# Reading a nanobody interface with H-NS/StpA-binding protein 2

The starting design is a 122-residue nanobody, modelled against a largely helical surface of H-NS/StpA-binding protein 2 from Kluyvera.

Target sequence: MTVLDYLLKFRKVNSLETLEKLYDHLNYSLTSTEELINMYRAADHRRAELVSGGRLYDVGQVPKSVWRFVQ

Starting nanobody: QVQLQESGGGLVQAGGSLRLSCAKSGRPIRLVIMGWFRQAPGKEREFVAAINLIIGSTNYADSVKGRFTILRDKGMNTAYLQMNSLEPEDTAVYYCAATKYSLEHGFRFQFWGQGTQVTVSS

Modelled complex:
Amino acid sequence: MTVLDYLLKFRKVNSLETLEKLYDHLNYSLTSTEELINMYRAADHRRAELVSGGRLYDVGQVPKSVWRFVQ
Amino acid sequence: QVQLQESGGGLVQAGGSLRLSCAKSGRPIRLVIMGWFRQAPGKEREFVAAINLIIGSTNYADSVKGRFTILRDKGMNTAYLQMNSLEPEDTAVYYCAATKYSLEHGFRFQFWGQGTQVTVSS
Repeated sequence: MTVLDYLLKFRKVNSLETLEKLYDHLNYSLTSTEELINMYRAADHRRAELVSGGRLYDVGQVPKSVWRFVQ
Repeated sequence: QVQLQESGGGLVQAGGSLRLSCAKSGRPIRLVIMGWFRQAPGKEREFVAAINLIIGSTNYADSVKGRFTILRDKGMNTAYLQMNSLEPEDTAVYYCAATKYSLEHGFRFQFWGQGTQVTVSS
């Protein structure tokens, strides 16, 4: 799965709490380095969307200023 | 809950070596980054070294580059800090730290050990 594929999966949830449960599951279950890296990037992207009031950004287009709010 | 336990601290003469270990126990959570921080008396806690457990990349504070090496035990959730050419200024409590996040855009370590004392005598 690509970064975008994981992002679309994460966009099905709308809270940080639910996102982190899904993240924890994938982080435990995935074994491929490529899949893990793609999943991590998508999860960070979705965290940035959720801390921005749910605003959606295209992959690679999260403003630098938003990343300060991702914990 | 995830727990981190440091070991390998102690007293060593200047120029000597120590190897610190940090073992993860508790919940079966994949850690992504493990690292070491240190705090000398009267000083702020400072970053020492970190390793990305997924890809193996490393980062070091300038003060320890060339002297310290961070290593991982793949699949065992253990990180090591090999400390060579130790100086009295390296005297501190060393803390293991870890996170389950990749944190390409900045990060905060979530899990911390209780610390192990390293004392370097002249």

Every structure and every effect on binding here is a computed prediction, and nothing is measured. Numbering runs sequentially along each chain, without an antibody scheme.

In the binder's CDR1, P28 rests on target Y28 and V32 on target Y40, while R30 hydrogen-bonds to target N27 and L30. In CDR2, I54 and I55 cover the target's hydrophobic L36, I37 and Y40. In CDR3, K100 and Y101 lie around target Y23, S102 meets target Y40, E104 pairs with target R41, and H105 leans on target W67.

Each mutant is made from, and compared with, the template, meaning the best design so far.

## 1. K100->R

Q: Binder K100 forms a salt bridge with target D24 and lies against target Y23, to which its backbone hydrogen-bonds. What happens with arginine here?

A: The mutant ranks lower and is set aside. It cannot be placed reliably on the target, so its contacts are unknown, but positive charge alone seems insufficient.

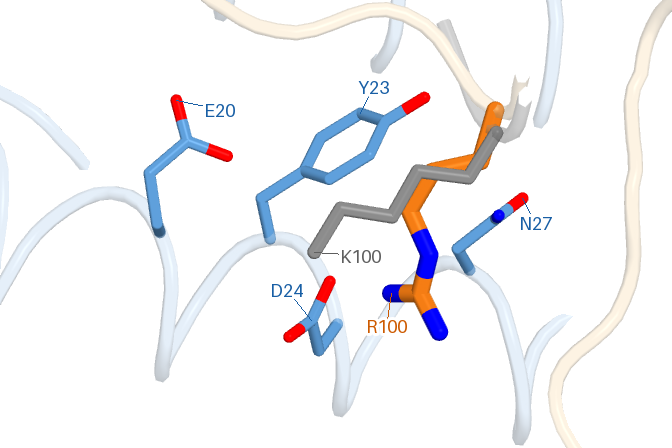
K100->R laid onto the earlier design's pose, with the old side chain gray, the new one orange, and target E20, Y23, D24 and N27 blue. Throughout, dashed lines are the polar contacts of just the one model drawn; the discussion ignores those that don't recur across predictions.

## 2. K100->W

Q: What if that same lysine, beside target Y23 and D24, becomes tryptophan?

A: It comes out far behind in the prediction, again without a dependable placement. A bulky neutral ring cannot form a salt bridge and may fit poorly where a slender chain lies. K100 stays.

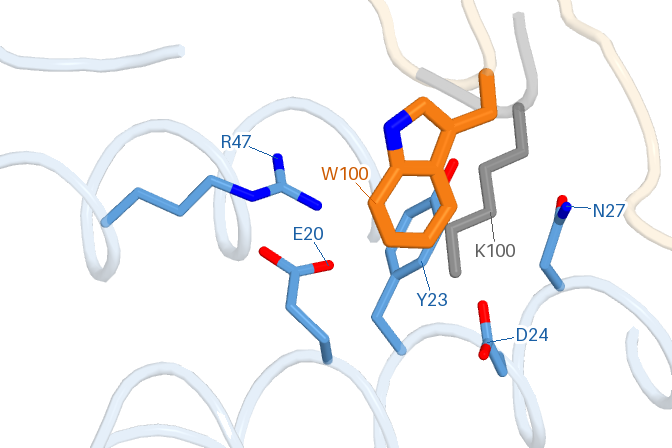
K100->W with target E20, Y23, D24, N27 and R47.

## 3. Y101->I

Q: Binder Y101 hydrogen-bonds to target E20 and nestles among E20, Y23 and R47. How does isoleucine compare?

A: The two rank about level, so the template keeps tyrosine. Of those partners, I101 retains only R47, and binder I55 leaves target I37. The contacts do not explain why these losses cost so little.

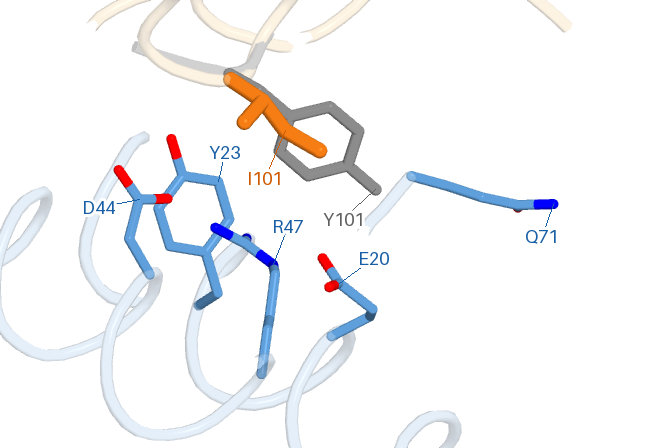
Y101->I with target E20, Y23, D44, R47 and Q71.

## 4. P28->L

Q: Binder P28 rests against target Y28. What does leucine do in its place?

A: The ranking is essentially unchanged, and proline remains. Leucine meets the same tyrosine, suggesting that either nonpolar side chain can serve there.

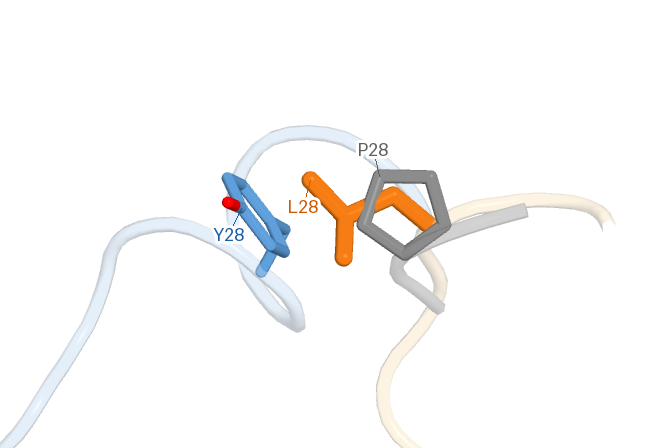
P28->L beside target Y28.

## 5. Y101->G

Q: Suppose binder Y101, the neighbour of target E20, Y23 and R47, becomes glycine. What follows?

A: This mutant comes out behind, with its position on the target uncertain, and is dropped. Removing the side chain probably sacrifices packing and loosens the loop.

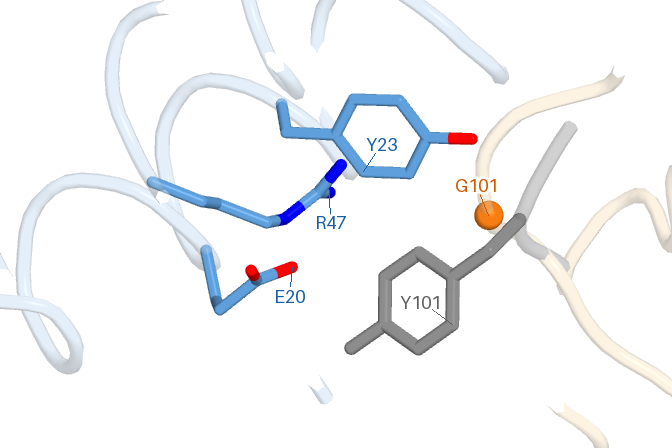
Y101->G with target E20, Y23 and R47.

## 6. S102->W and Q110->H

Q: Binder S102 touches target Y40, while binder Q110 has no consistent partner. How do tryptophan and histidine fare together?

A: The pair ranks higher and becomes the template. W102 spans target I37 and Y40, and H110 just grazes target Q71. Binder I54 loses target L36, and binder I55 loses target I37. A broad ring covering hydrophobic surface is a plausible reason for the gain, though neither substitution is tested alone.

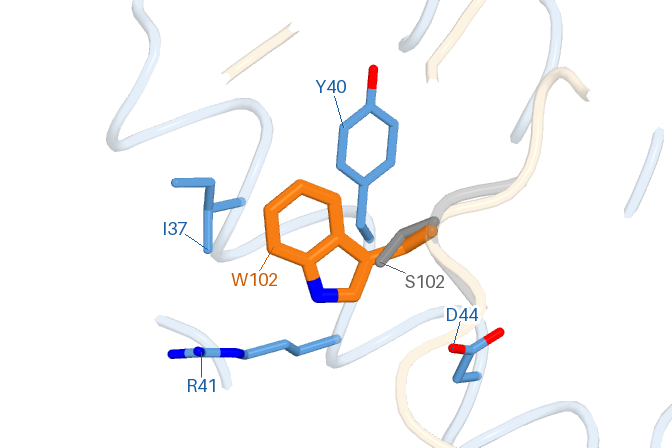
S102->W with target I37, Y40, R41 and D44.

## 7. I54->T and Y101->F

Q: Binder I54 now leans on target Y40, and Y101 still meets target E20, Y23 and R47. What comes of threonine and phenylalanine?

A: Together they fall behind in the prediction and are not kept. T54 still touches Y40, and F101 preserves the ring's contacts but lacks the hydrogen bond to E20. Either that loss or the smaller, more polar residue at 54 could be responsible.

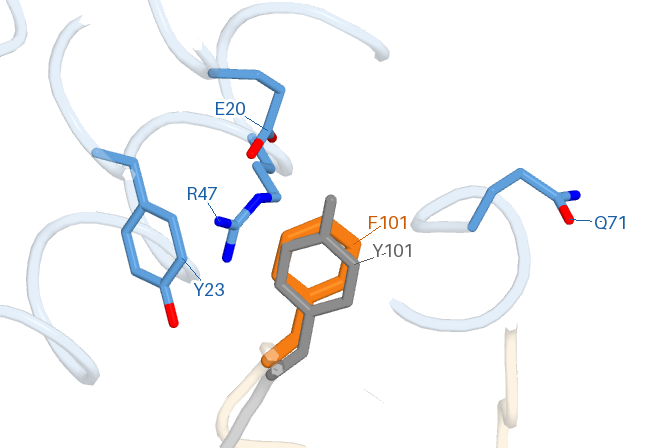
Y101->F with target E20, Y23, R47 and Q71.

## 8. I54->T and Y101->S

Q: Again threonine replaces binder I54 at target Y40, now with serine replacing Y101 among target E20, Y23 and R47. Where does this land?

A: It ranks far lower, and the template stands. T54 keeps Y40, while S101 hydrogen-bonds to R47 but gives up the ring's packing. New contacts elsewhere, including a salt bridge from binder K100 to E20, do not compensate. Only position 101 differs from the previous mutant, so the deeper fall probably reflects serine's small, polar side chain.

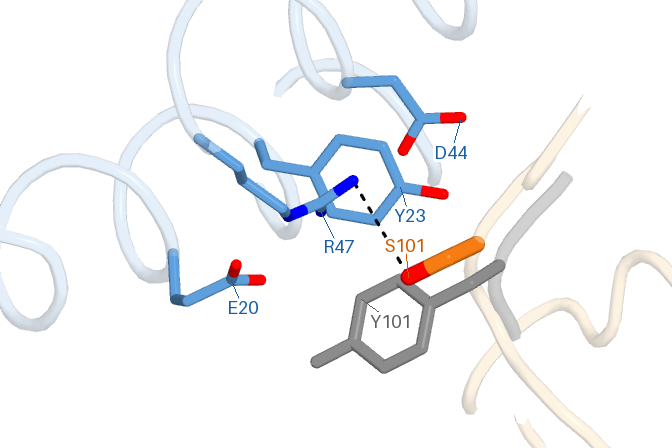
Y101->S with target E20, Y23, D44 and R47.

## 9. Y101->H and R108->S

Q: Binder Y101 hydrogen-bonds to target E20, and binder R108 to target Q71. What do histidine and serine make of these sites?

A: The prediction is roughly a tie, and neither is adopted. H101 lies against target Y23 and R47 and hydrogen-bonds to E20, R47 and the backbone of Q71, which S108 scarcely reaches. A gain at one site may offset a loss at the other, or both may be neutral.

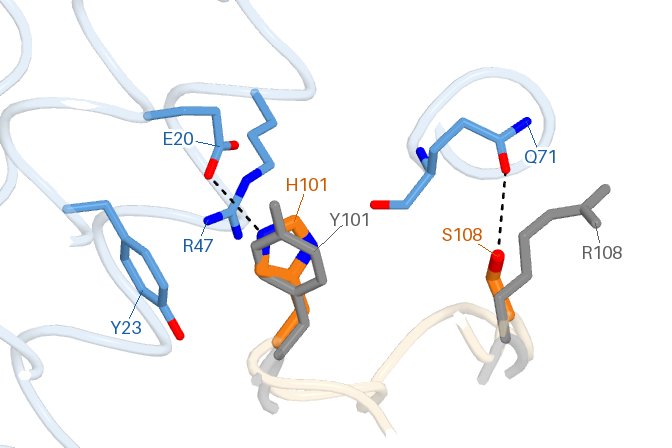
Y101->H and R108->S with target E20, Y23, R47 and Q71.

## 10. I54->Y and L103->H

Q: Binder I54 contacts target Y40, and binder L103 only brushes target D44. What happens with a ring at each position?

A: The mutant comes out about even, leaving the template as it is. Y54 reaches target T33, I37 and Y40, hydrogen-bonding to the last, while H103 skims target D44 and Q71. Binder W102 and E104 gain contacts, but P28 and R30 lose some, so the changes may cancel.

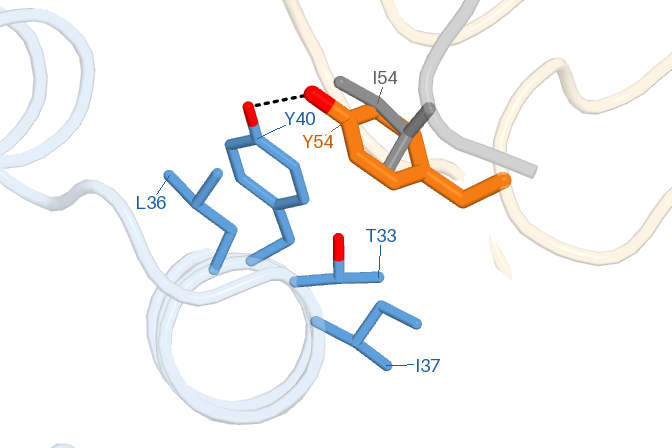
I54->Y with target T33, L36, I37 and Y40.

## 11. I54->V and Y101->D

Q: Valine replaces binder I54 against target Y40, and aspartate replaces Y101 beside target E20, Y23 and R47. What is the result?

A: The pair comes out far behind and is discarded. V54 holds on to Y40. D101 forms a salt bridge with R47, but also brings its negative charge near E20. Repulsion and lost packing are likely causes, although valine may contribute.

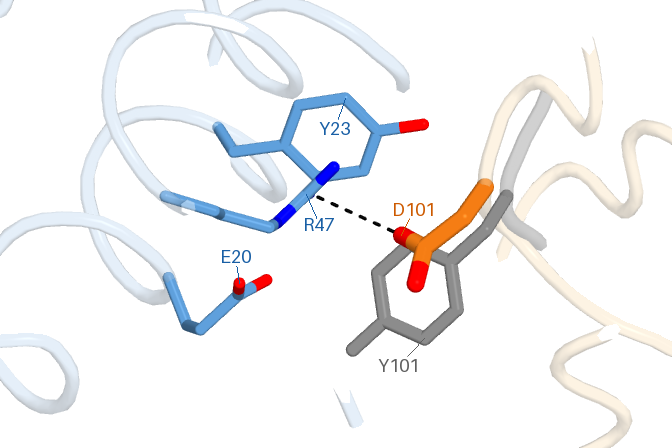
Y101->D with target E20, Y23 and R47.

## 12. Y101->I

Q: With W102 and H110 in the template, binder Y101 still touches target E20, Y23 and R47. How does isoleucine do in this setting?

A: This time it ranks lower, so tyrosine stays. I101 again contacts only R47. Since the same substitution is neutral in the starting design, its cost appears to depend on the surrounding loop.

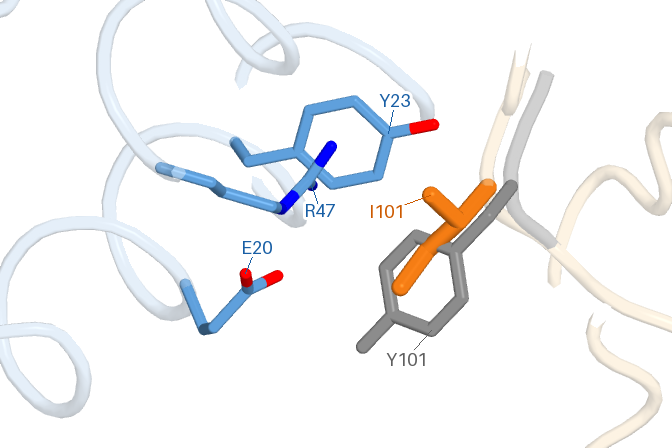
Y101->I beside target E20, Y23 and R47.

## 13. L103->G

Q: Binder L103 makes only glancing contact with target D44. What does glycine do here?

A: It comes out ahead in the prediction and joins the template. G103 itself hardly meets D44, but binder K100 gains packing against target Y23, and Y101 against target Q71. Less bulk or a freer backbone may let these neighbours settle.

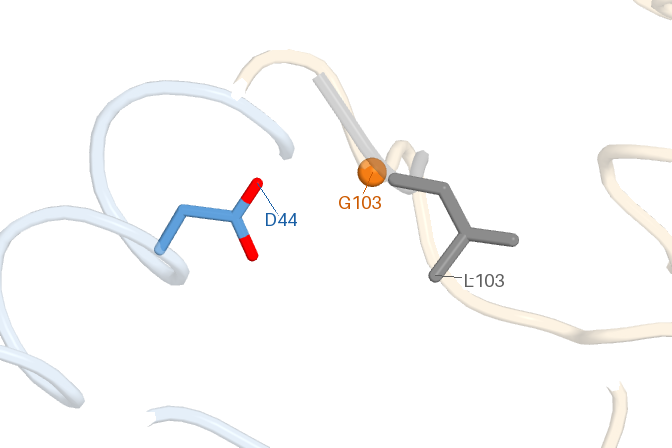
L103->G beside target D44.

## 14. V32->L

Q: Binder V32 sits against target Y40. How does leucine, one carbon larger, compare?

A: Leucine ranks lower, and valine is retained. L32 still meets Y40, and binder R30 even adds a hydrogen bond to target N27. The contacts leave the decline unexplained, though crowding is possible.

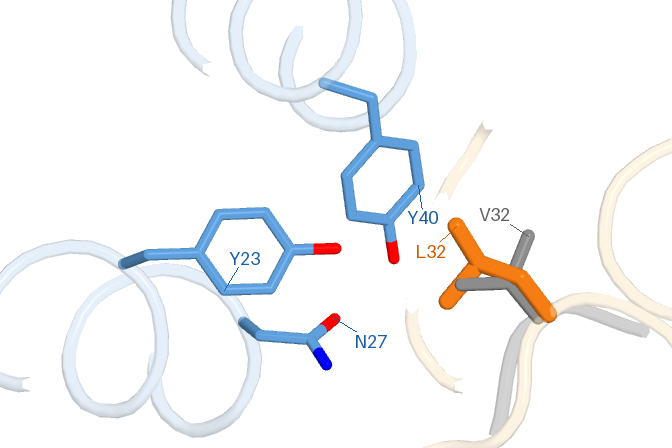
V32->L with target Y23, N27 and Y40.

## 15. Y101->L

Q: Binder Y101 now touches target E20, Y23, R47 and Q71, with a hydrogen bond to E20. What happens when it becomes leucine?

A: The mutant ranks higher and takes over as the template. L101 fits against target R47, V70 and Q71. Binder K100 gains a salt bridge to E20, binder R27 gains one to target D24, and R30 trades packing for a hydrogen bond at target N27. Leucine may suit the nonpolar parts of its neighbours while leaving E20 to the lysine.

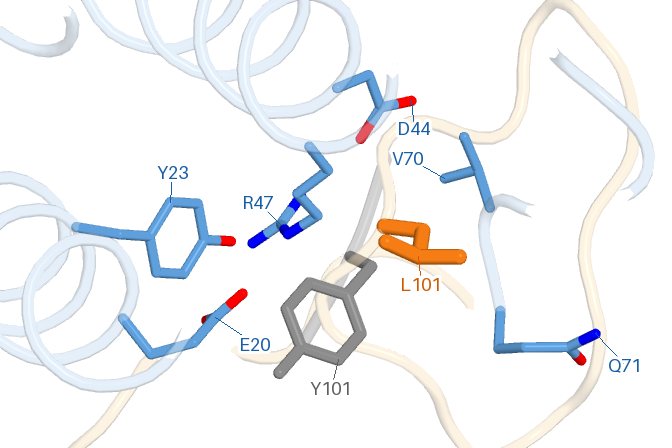
Y101->L with target E20, Y23, D44, R47, V70 and Q71.

## 16. L101->I

Q: Binder L101 lies against target R47, V70 and Q71. How does its isomer, isoleucine, fare?

A: It falls far behind in the prediction, so leucine stays. I101 keeps R47 and Q71 but misses V70. Binder I54 also loses target I37, and the W102 backbone loses a hydrogen bond to target D44. Branching closer to the backbone probably alters both the side chain's reach and the seating of the loop.

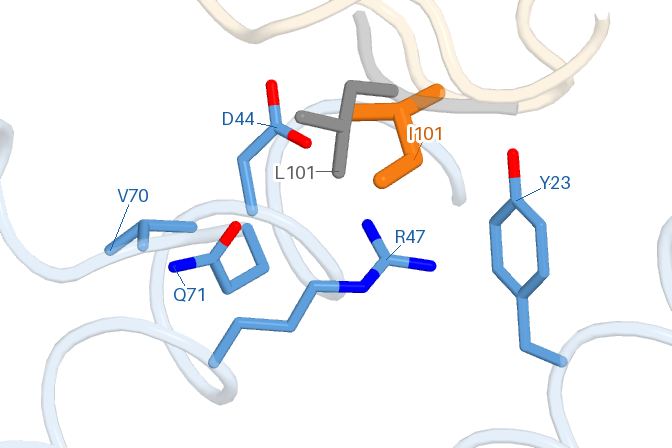
L101->I with target Y23, D44, R47, V70 and Q71.

## 17. K100->R

Q: Binder K100 now bridges target E20 and D24 while holding target Y23. What does arginine do in this template?

A: It ranks lower, and lysine is kept. R100 retains E20 and hydrogen-bonds to the backbone of target Q71, but leaves D24 and Y23 and presses against the positive target R47. Binder R30 also loses its hydrogen bonds to target N27 and L30. These losses and the charge repulsion likely outweigh the added contacts.

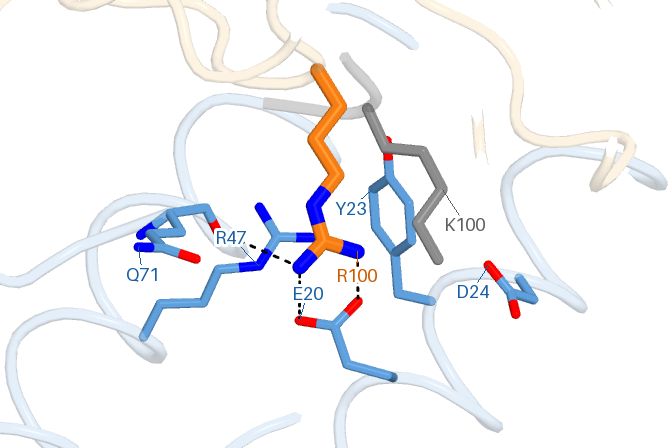
K100->R with target E20, Y23, D24, R47 and Q71.

## What this target wants from a binder

The best design is mutant 15, carrying Y101->L, S102->W, L103->G and Q110->H. It ranks far higher than the start, and its interface is predicted with confidence.

Final sequence: QVQLQESGGGLVQAGGSLRLSCAKSGRPIRLVIMGWFRQAPGKEREFVAAINLIIGSTNYADSVKGRFTILRDKGMNTAYLQMNSLEPEDTAVYYCAATKLWGEHGFRFHFWGQGTQVTVSS

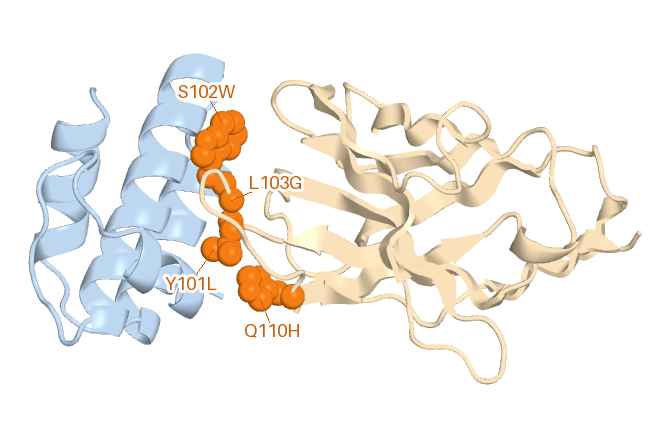
The whole final complex, with the target pale blue, the binder pale orange, and side chains that differ from the start as orange spheres.

The predictions favor an interface centred on CDR3. At binder position 100 they prefer lysine, which reaches the target's acidic E20 and D24 while lying against Y23. At 101 they favor leucine against target R47, V70 and Q71, at least with glycine at 103. Tryptophan at 102, introduced together with histidine at 110, covers target I37, Y40 and R41, and the backbone at 102 and 103 hydrogen-bonds to target D44.

Around this centre, binder R27 and E104 pair with target D24 and R41 respectively, R30 holds target N27 and L30, and the hydrophobic V32 and I54 meet target Y40. Position 28 accepts proline or leucine.

The predictions discourage arginine or tryptophan at 100, leucine at 32, and glycine at 101. Serine and aspartate at 101 also look unfavorable, though each appears only alongside a substitution at 54. Isoleucine at 101 is tolerated in the starting loop but costly in the later ones, so the modelled preference is for a side chain whose shape suits both the target and the loop that carries it.